The target is a phage protein, possibly a single domain of it, with this sequence: MKIKIEKEMNLPELIQWAWDNPKLSGNKRFYSNDVERNCCVTFDVDSILCNVTGYVSINDKFTVQEEI

The starting antibody Fv, numbered sequentially along each chain, is: VH: EVQLLESGGGLVQPGGSLRLSCAASGFTFSDYSMAWVRQAPGKGLEWVSLLKAATGSTYYADSVKGRFTISRDNSKNTLFLQMNRLRVEDTAVYFCVRLARYSPGVADLWGRGTLVTVSS VL: DIQMTQSPSTLSASVGDRVTMTCRASQTIYGLLAWYQQKPGKAPKLLIYQASKLQSGIPSRFSGSGSGTEFTLTISSLQPDDVATYYCQQNFRPATFGLGTKVEIK

Predicted complex (target, then binder):
């Protein structure tokens, strides 16, 4: 039985997580948990190239799901 | 002791080929993304290639794309760089590097380097 | 490509001096910057990652700061062992180095 959990990450952690999880991150959109920001982080299909649309600080948090 | 040791450098004529090897020891090799970084004599550092641990995905600098191939053999704890159609501007010390797992793209372990000289 | 510009190219200072060098990126790299020390004939050694985080085993006289496009490496009290070339590296996109700052003792 697999359990999904949510993890909160800043931008460097999100980038490293995307490198390690390209099936979950490639061509997906990640939004800052700060509801006042209009920003989006995306990764190419191999999750090597990171793109940011809008304003993001290094301290912004993003939520991802993992299975355990 | 955690270390990386490069070999396979040498003198080669333009248009020739070389294969570099990097032996890893003291850590779980298969868990780490690896890369090659080069330094021309008296010059700065340049990323050459990257090989991701999780998927085997690769990245190449534009200057070497189509000519160089990065690969690894996890059973032998060895990273490789196949260099074809070598040019004079490929002359450099080539460093094998391990990428940290705590920060993206950060080289936390370096080999001593192996010299590649491309000249007539 | 993201270009990294380091200044000065050469820096001379006395033992005990506070030494500051800069690294400027051609676009924002969101604090994803590392600093490396390289002594002649040796491989580079990681000093700082994510602009300001000190690598394990590195003396506390080394510090880094900055975000966005401008970053600074500081040696609070220069020691003879700090004579080296210092390289910055952005790691927001694979991956570029500055041309280095050579530090000398006068």
């Amino acid at each position: 039985m697999k359990i999904k959990i949510e993890k909160e990450m800043n931008l460097p952690e999100l980038i490293q997580w995307a490198w390690d999880n390209p099936k979950l991150s490639g061509n997906k959109r990640f939004y800052s948990n700060d509801v006042e920001r209009n920003c989006c982080v995306t990764f190419d299909v191999d999750s090597i190239l990171c793109n940011v649309t809008g304003y993001v600080s290094i301290n912004d948090k993003f939520t991802v799901q993992e299975e355990i | 002791e955690v270390q990386l040791l490069e070999s396979g450098g040498g003198l080669v004529q333009p248009g020739g080929s070389l294969r570099l090897s990097c032996a890893a020891s003291g850590f779980t090799f298969s868990d780490y993304s690896m890369a090659w970084v080069r330094q021309a004599p008296g010059k700065g550092l340049e990323w050459v290639s990257l090989l991701k641990a999780a998927t085997g995905s690769t990245y190449y600098a534009d200057s070497v794309k189509g000519r160089f191939t990065i690969s690894r053999d996890n059973s032998k704890n060895t990273l490789f760089l196949q260099m074809n159609r070598l040019r004079v501007e490929d002359t450099a010390v080539y460093f094998c590097v391990r990428l940290a797992r705590y920060s993206p793209g950060v080289a936390d372990l370096w080999g001593r380097g192996t010299l590649v000289t491309v000249s007539s | 490509d993201i270009q990294m510009t380091q200044s000065p190219s050469t820096l001379s200072a006395s033992v005990g001096d506070r030494v500051t060098m800069t690294c400027r990126a051609s676009q924002t790299i969101y604090g994803l910057l590392a600093w490396y020390q390289q002594k002649p004939g040796k491989a580079p050694k990681l000093l700082i990652y994510q602009a300001s985080k000190l690598q394990s085993g590195i003396p506390s006289r080394f510090s880094g700061s900055g975000s966005g496009t401008e970053f600074t490496l500081t040696i609070s009290s220069l020691q003879p062992d700090d004579v080296a070339t210092y390289y910055c590296q952005q790691n927001f996109r694979p991956a570029t180095f500055g041309l280095g700052t050579k530090v000398e003792i006068k």

Every structure and binding effect here is a computed prediction, and none has been measured.

Heavy S33, in CDR-H1, only grazes target W19. In what direction, if any, does heavy S33->K move predicted binding? Downward. The mutant has no reliable modelled pose, so its contacts are unknown. A long, charged lysine may be hard to accommodate beside the tryptophan ring, where a small serine fits.

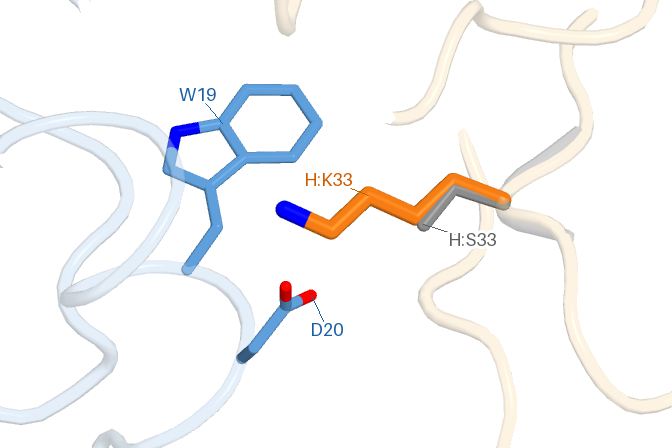
Heavy S33->K is overlaid on the earlier pose near target W19 and D20, with the old side chain gray, the new one orange and target residues blue. Dashes in these pictures mark polar contacts in a single prediction; the discussion ignores those that don't recur across predictions.

Heavy L50, in CDR-H2, rests against target W19. Does heavy L50->M leave the target bound more firmly in the model than the current lead does? No, about as firmly. Methionine keeps the contact with W19, and as a nonpolar side chain of similar size it probably does the same job. Leucine stays.

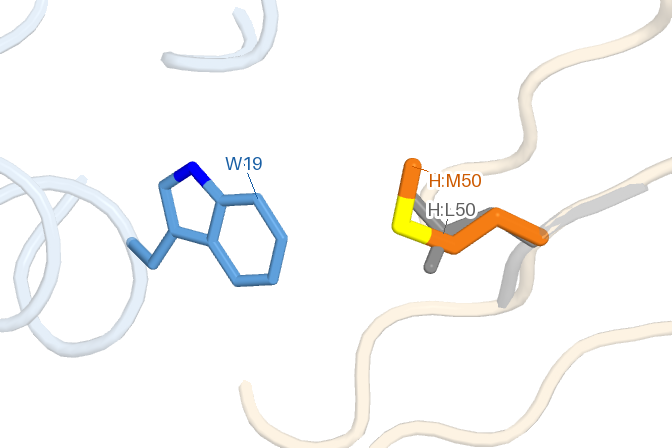
Heavy L50->M is shown with target W19.

Suppose heavy G105->N is present, replacing a CDR-H3 glycine that just brushes target W19. Is the antibody predicted to become a poorer binder? Yes, a poorer one. No dependable pose emerges. There may be little room for a side chain here, or the loop may need a backbone shape that glycine adopts more easily.

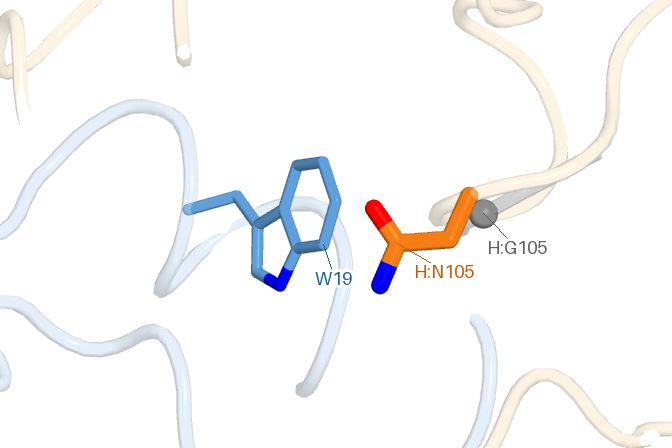
Heavy G105->N is overlaid on the earlier pose beside target W19.

Light Y30, in CDR-L1, lies against target L11 and V52. Which way, if at all, does light Y30->K shift the computed binding? Downward. The model cannot place this mutant with confidence. Leucine and valine offer a greasy surface, which a flexible, charged side chain probably covers less well than a ring.

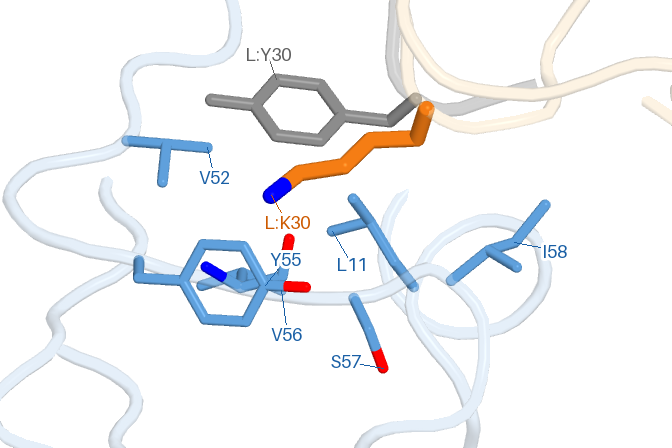
Light Y30->K is overlaid on the earlier pose among target L11, V52, Y55, V56, S57 and I58.

And does light Y30->T, replacing that same tyrosine against target L11 and V52, give a firmer predicted hold than the current lead? No, a less firm one. The pose is again uncertain. Threonine is uncharged, so charge cannot be the whole problem at this position, and it may simply be too short to cover the patch.

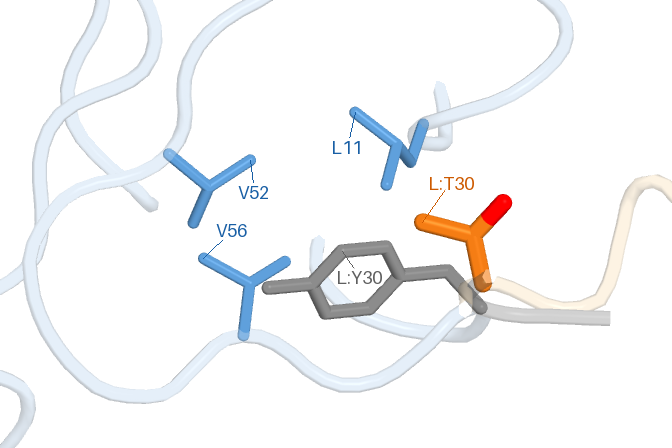
Light Y30->T is overlaid on the earlier pose near target L11, V52 and V56.

Suppose instead that light Y30->F removes only the hydroxyl from the ring touching target L11 and V52. Is the expected binding any poorer? No, it is about as good as before. Phenylalanine keeps those contacts and also reaches target V56. Together with the lysine and threonine mutants, this suggests that the aromatic ring matters and the hydroxyl adds little in this design. The current lead keeps its tyrosine.

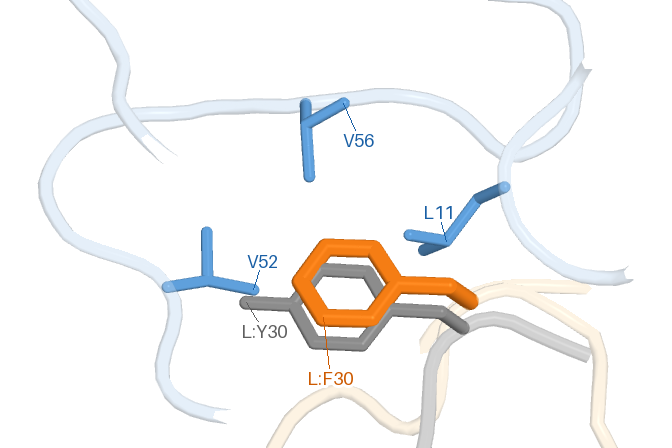
Light Y30->F is shown with target L11, V52 and V56.

Heavy L99, in CDR-H3, is another neighbor of target W19. In what direction, if any, does heavy L99->F move modelled binding? It stays about where it is. Phenylalanine also sits against W19 but finds no new partner. The position seems to accept either hydrophobic side chain, and the edit is not kept.

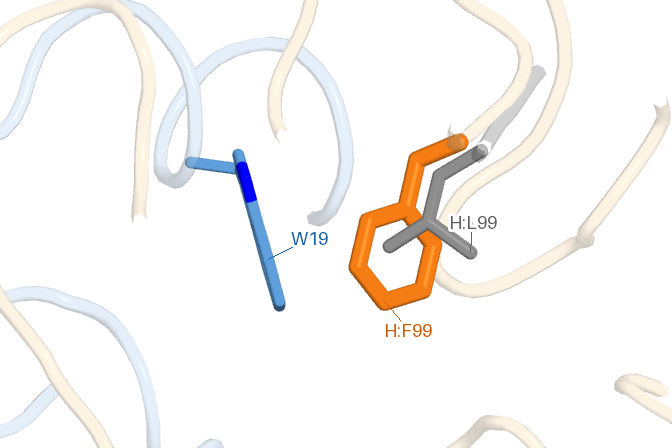
Heavy L99->F is shown with target W19.

Heavy P104, in CDR-H3, presses on I15 in a target helix. Is the target predicted to be held more firmly with heavy P104->L? No, less firmly. The mutant yields no trustworthy pose. Leucine is hydrophobic too, so proline's compact shape or its restraint on the loop backbone may be what counts.

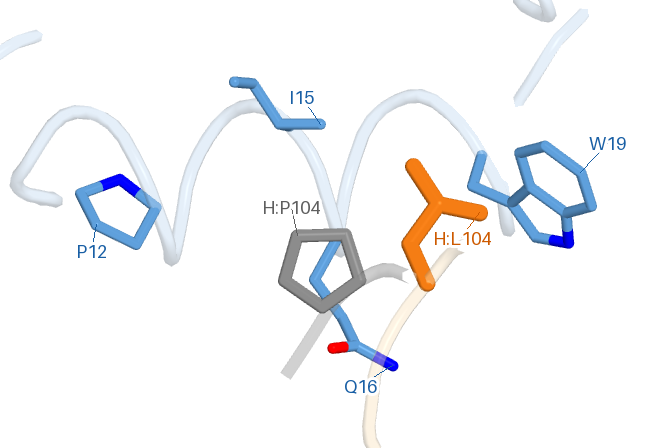
Heavy P104->L is overlaid on the earlier pose near target P12, I15, Q16 and W19.

Suppose heavy S57->T adds a methyl group to the CDR-H2 serine that touches target D46. Does that make a poorer binder in the model? No, one about as good as before. The pose is uncertain, however, so there are no contacts to explain the result. Threonine may pass as a similar small, polar residue, but serine remains.

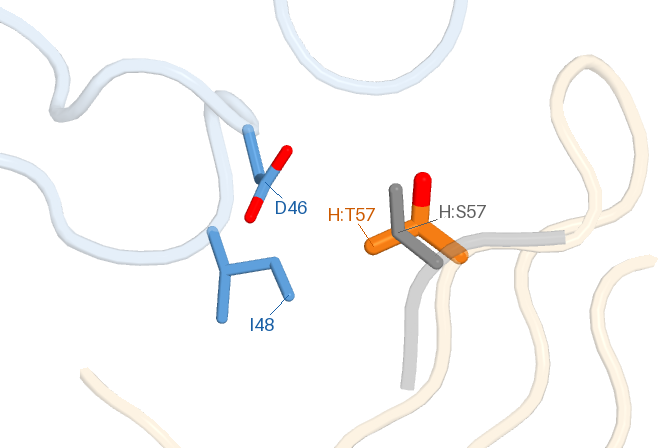
Heavy S57->T is shown with target D46 and I48.

Heavy S103, in CDR-H3, makes only glancing contact with target Q16. Where does heavy S103->Q take predicted binding? Downward. Without a well-defined pose, the cause is unclear. The longer glutamine might crowd the target helix or disturb the loop next to heavy P104.

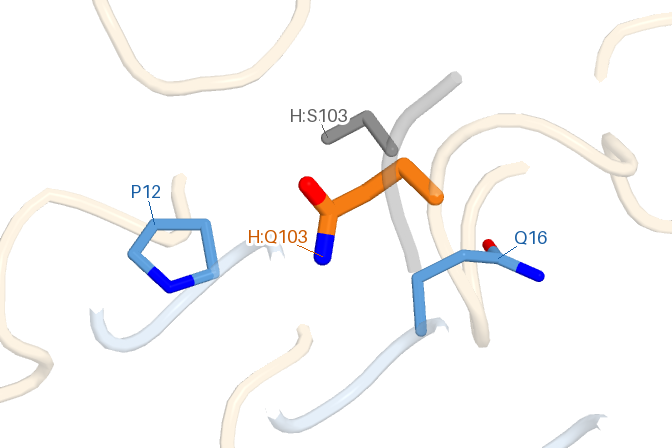
Heavy S103->Q is shown with target P12 and Q16.

Heavy T55, in CDR-H2, sits against target P22. Does heavy T55->Y bind the target more firmly than the current lead, as computed? Yes, more firmly. Tyrosine keeps the contact with P22 and extends to target K23. Aromatic faces pair well with proline rings and with the hydrocarbon stem of lysine, so broader coverage is the likely benefit. This mutant becomes the current lead.

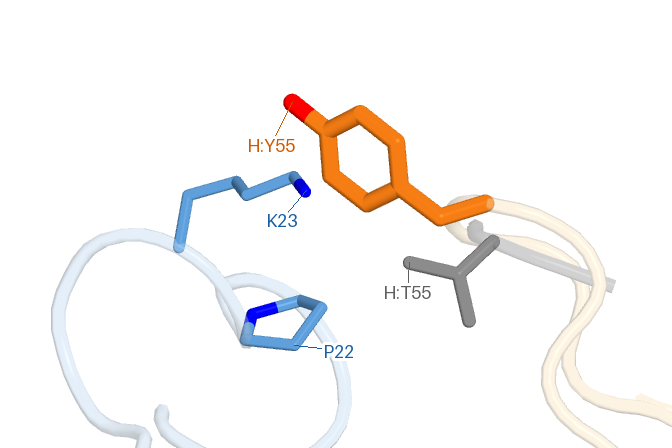
Heavy T55->Y is shown with target P22 and K23.

Suppose light G31->W is added, at a CDR-L1 glycine with no consistent target contact. Is the result predicted to be a poorer binder? No, a better one. Tryptophan lies across target L11, P12, S57 and I58. Elsewhere, heavy P104 picks up target P12, and light Y30 meets target Y55. The large ring probably buries a mostly nonpolar surface that glycine leaves uncovered. The edit joins heavy T55->Y in the current lead.

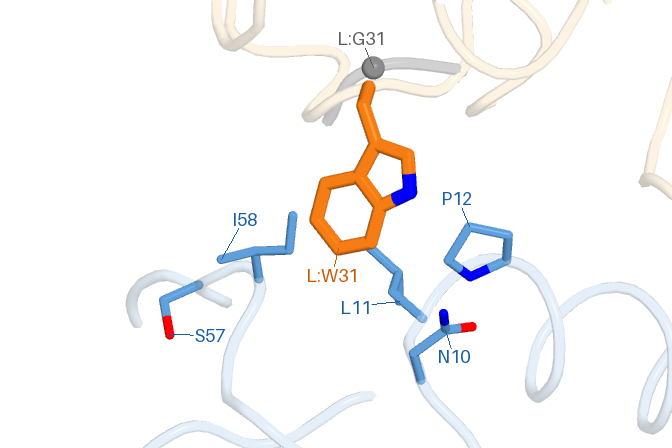
Light G31->W is shown with target N10, L11, P12, S57 and I58.

In the current lead, heavy A54 of CDR-H2 touches target P22. In what direction, if any, does heavy A54->V move expected binding? Neither way to speak of. Valine touches target D20 as well as P22, and heavy L99 regains contact with target W19. These additions bring no clear benefit, perhaps because a nonpolar group gains little beside a charged aspartate. Alanine stays.

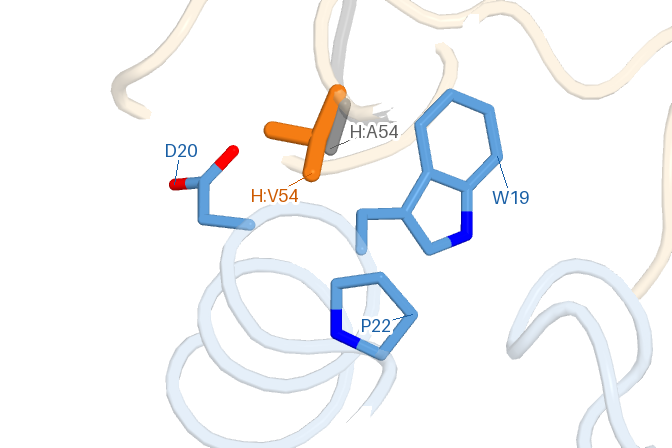
Heavy A54->V is shown with target W19, D20 and P22.

Light R93, in CDR-L3, hydrogen bonds to target N51 and to the backbone of target C50. Does light R93->V give a firmer modelled grip than the current lead? Yes, a far firmer one. Valine gives up those bonds and nestles against target W19, I48 and L49. Meanwhile, light W31 reaches target V56, and light Y30 trades its contact with target Y55 for a hydrogen bond to the backbone of target G54. A compact hydrophobic residue seems to suit this nonpolar spot better than arginine, whose bonds must compete with water, though the shifts in CDR-L1 may also help. The edit is carried into the current lead.

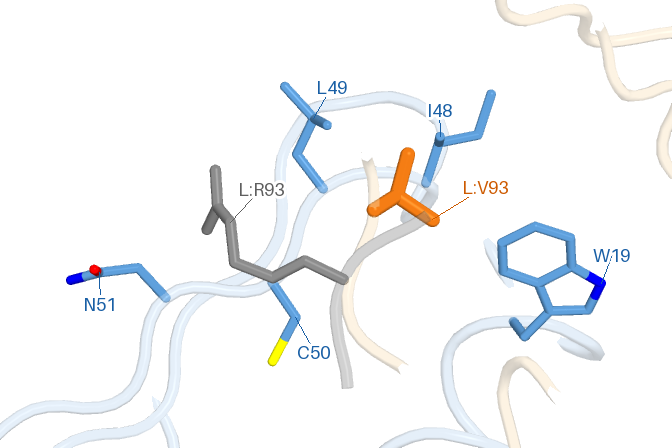
Light R93->V is shown with target W19, I48, L49, C50 and N51.

Suppose light V93->P replaces that valine, now against target W19, I48 and L49. Does predicted binding become poorer? Yes, far poorer. Proline still touches I48 and L49 but loses W19, and a new hydrogen bond from heavy K52 to the backbone of target S47 does not compensate. The lost tryptophan contact may be costly, and a proline directly before light P94 may also distort the loop. Valine is retained.

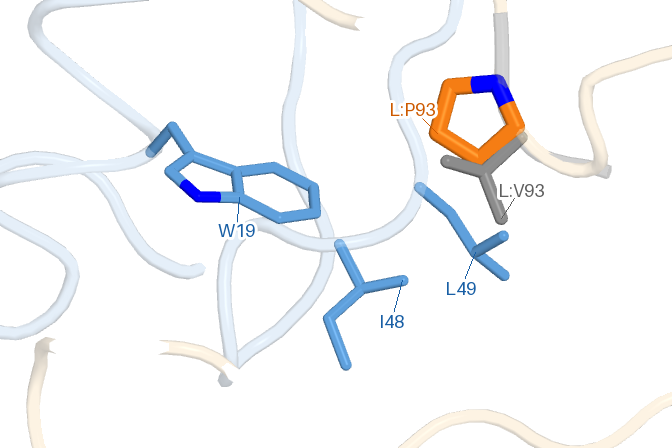
Light V93->P is shown with target W19, I48 and L49.

Heavy P104 now rests on target P12, I15 and Q16. Which way, if at all, does heavy P104->S move computed binding? Sharply downward. The model settles on no reliable pose. Since both the larger, nonpolar leucine and the small, polar serine do worse here, proline probably supplies a close fit and a stiff loop that neither reproduces. It stays in place.

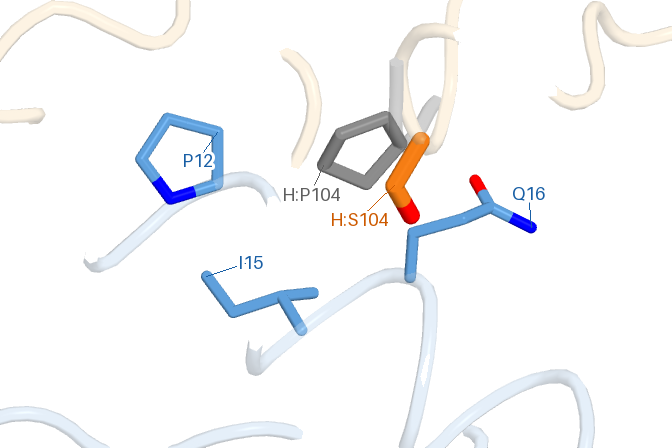
Heavy P104->S is overlaid on the earlier pose near target P12, I15 and Q16.

The best design overall carries heavy T55->Y + light G31->W + light R93->V. It is predicted to bind far better than the starting antibody, and its interface is modelled with confidence. Its sequence is: VH: EVQLLESGGGLVQPGGSLRLSCAASGFTFSDYSMAWVRQAPGKGLEWVSLLKAAYGSTYYADSVKGRFTISRDNSKNTLFLQMNRLRVEDTAVYFCVRLARYSPGVADLWGRGTLVTVSS VL: DIQMTQSPSTLSASVGDRVTMTCRASQTIYWLLAWYQQKPGKAPKLLIYQASKLQSGIPSRFSGSGSGTEFTLTISSLQPDDVATYYCQQNFVPATFGLGTKVEIK

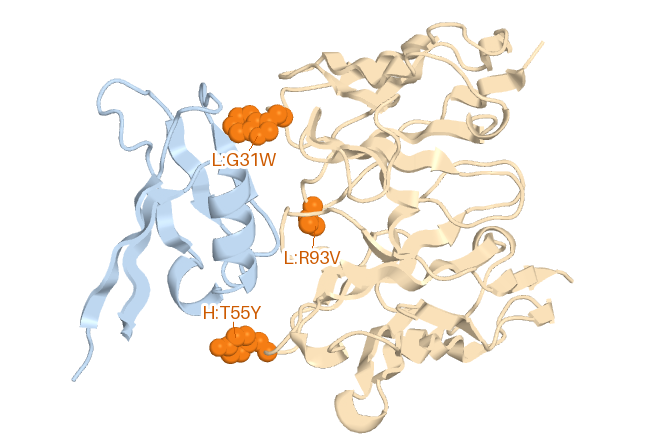
The whole final complex is shown with the target pale blue, the antibody pale orange and the side chains that differ from the start as orange spheres.

So what does this target want from a binder? The predictions favor close, largely nonpolar contact centered on target W19. Heavy L50 and L99 supply hydrophobic side chains there, with methionine and phenylalanine, respectively, doing about as well. Light 93 is best served, among the residues tried, by valine, which bridges target W19, I48 and L49. Polar contacts complete the site: heavy S33 hydrogen bonds to target W19, and heavy K52 to the backbone of target W19 and D46.

Around that center, the predictions favor aromatic rings: tyrosine or phenylalanine at light 30 over target L11, V52 and V56, tryptophan at light 31 between target P12 and I58, and tyrosine at heavy 55 over target P22 and K23. Heavy Y59 and light F92 also lie against the target, though neither is tested by an edit. Heavy 104 calls for proline against target P12, I15 and Q16.

The predictions argue against replacing that proline, putting one at light 93, or swapping the ring at light 30 for a short or charged side chain. They also disfavor longer polar residues at heavy S33, S103 and G105, where a light touch on the target need not mean there is room to grow.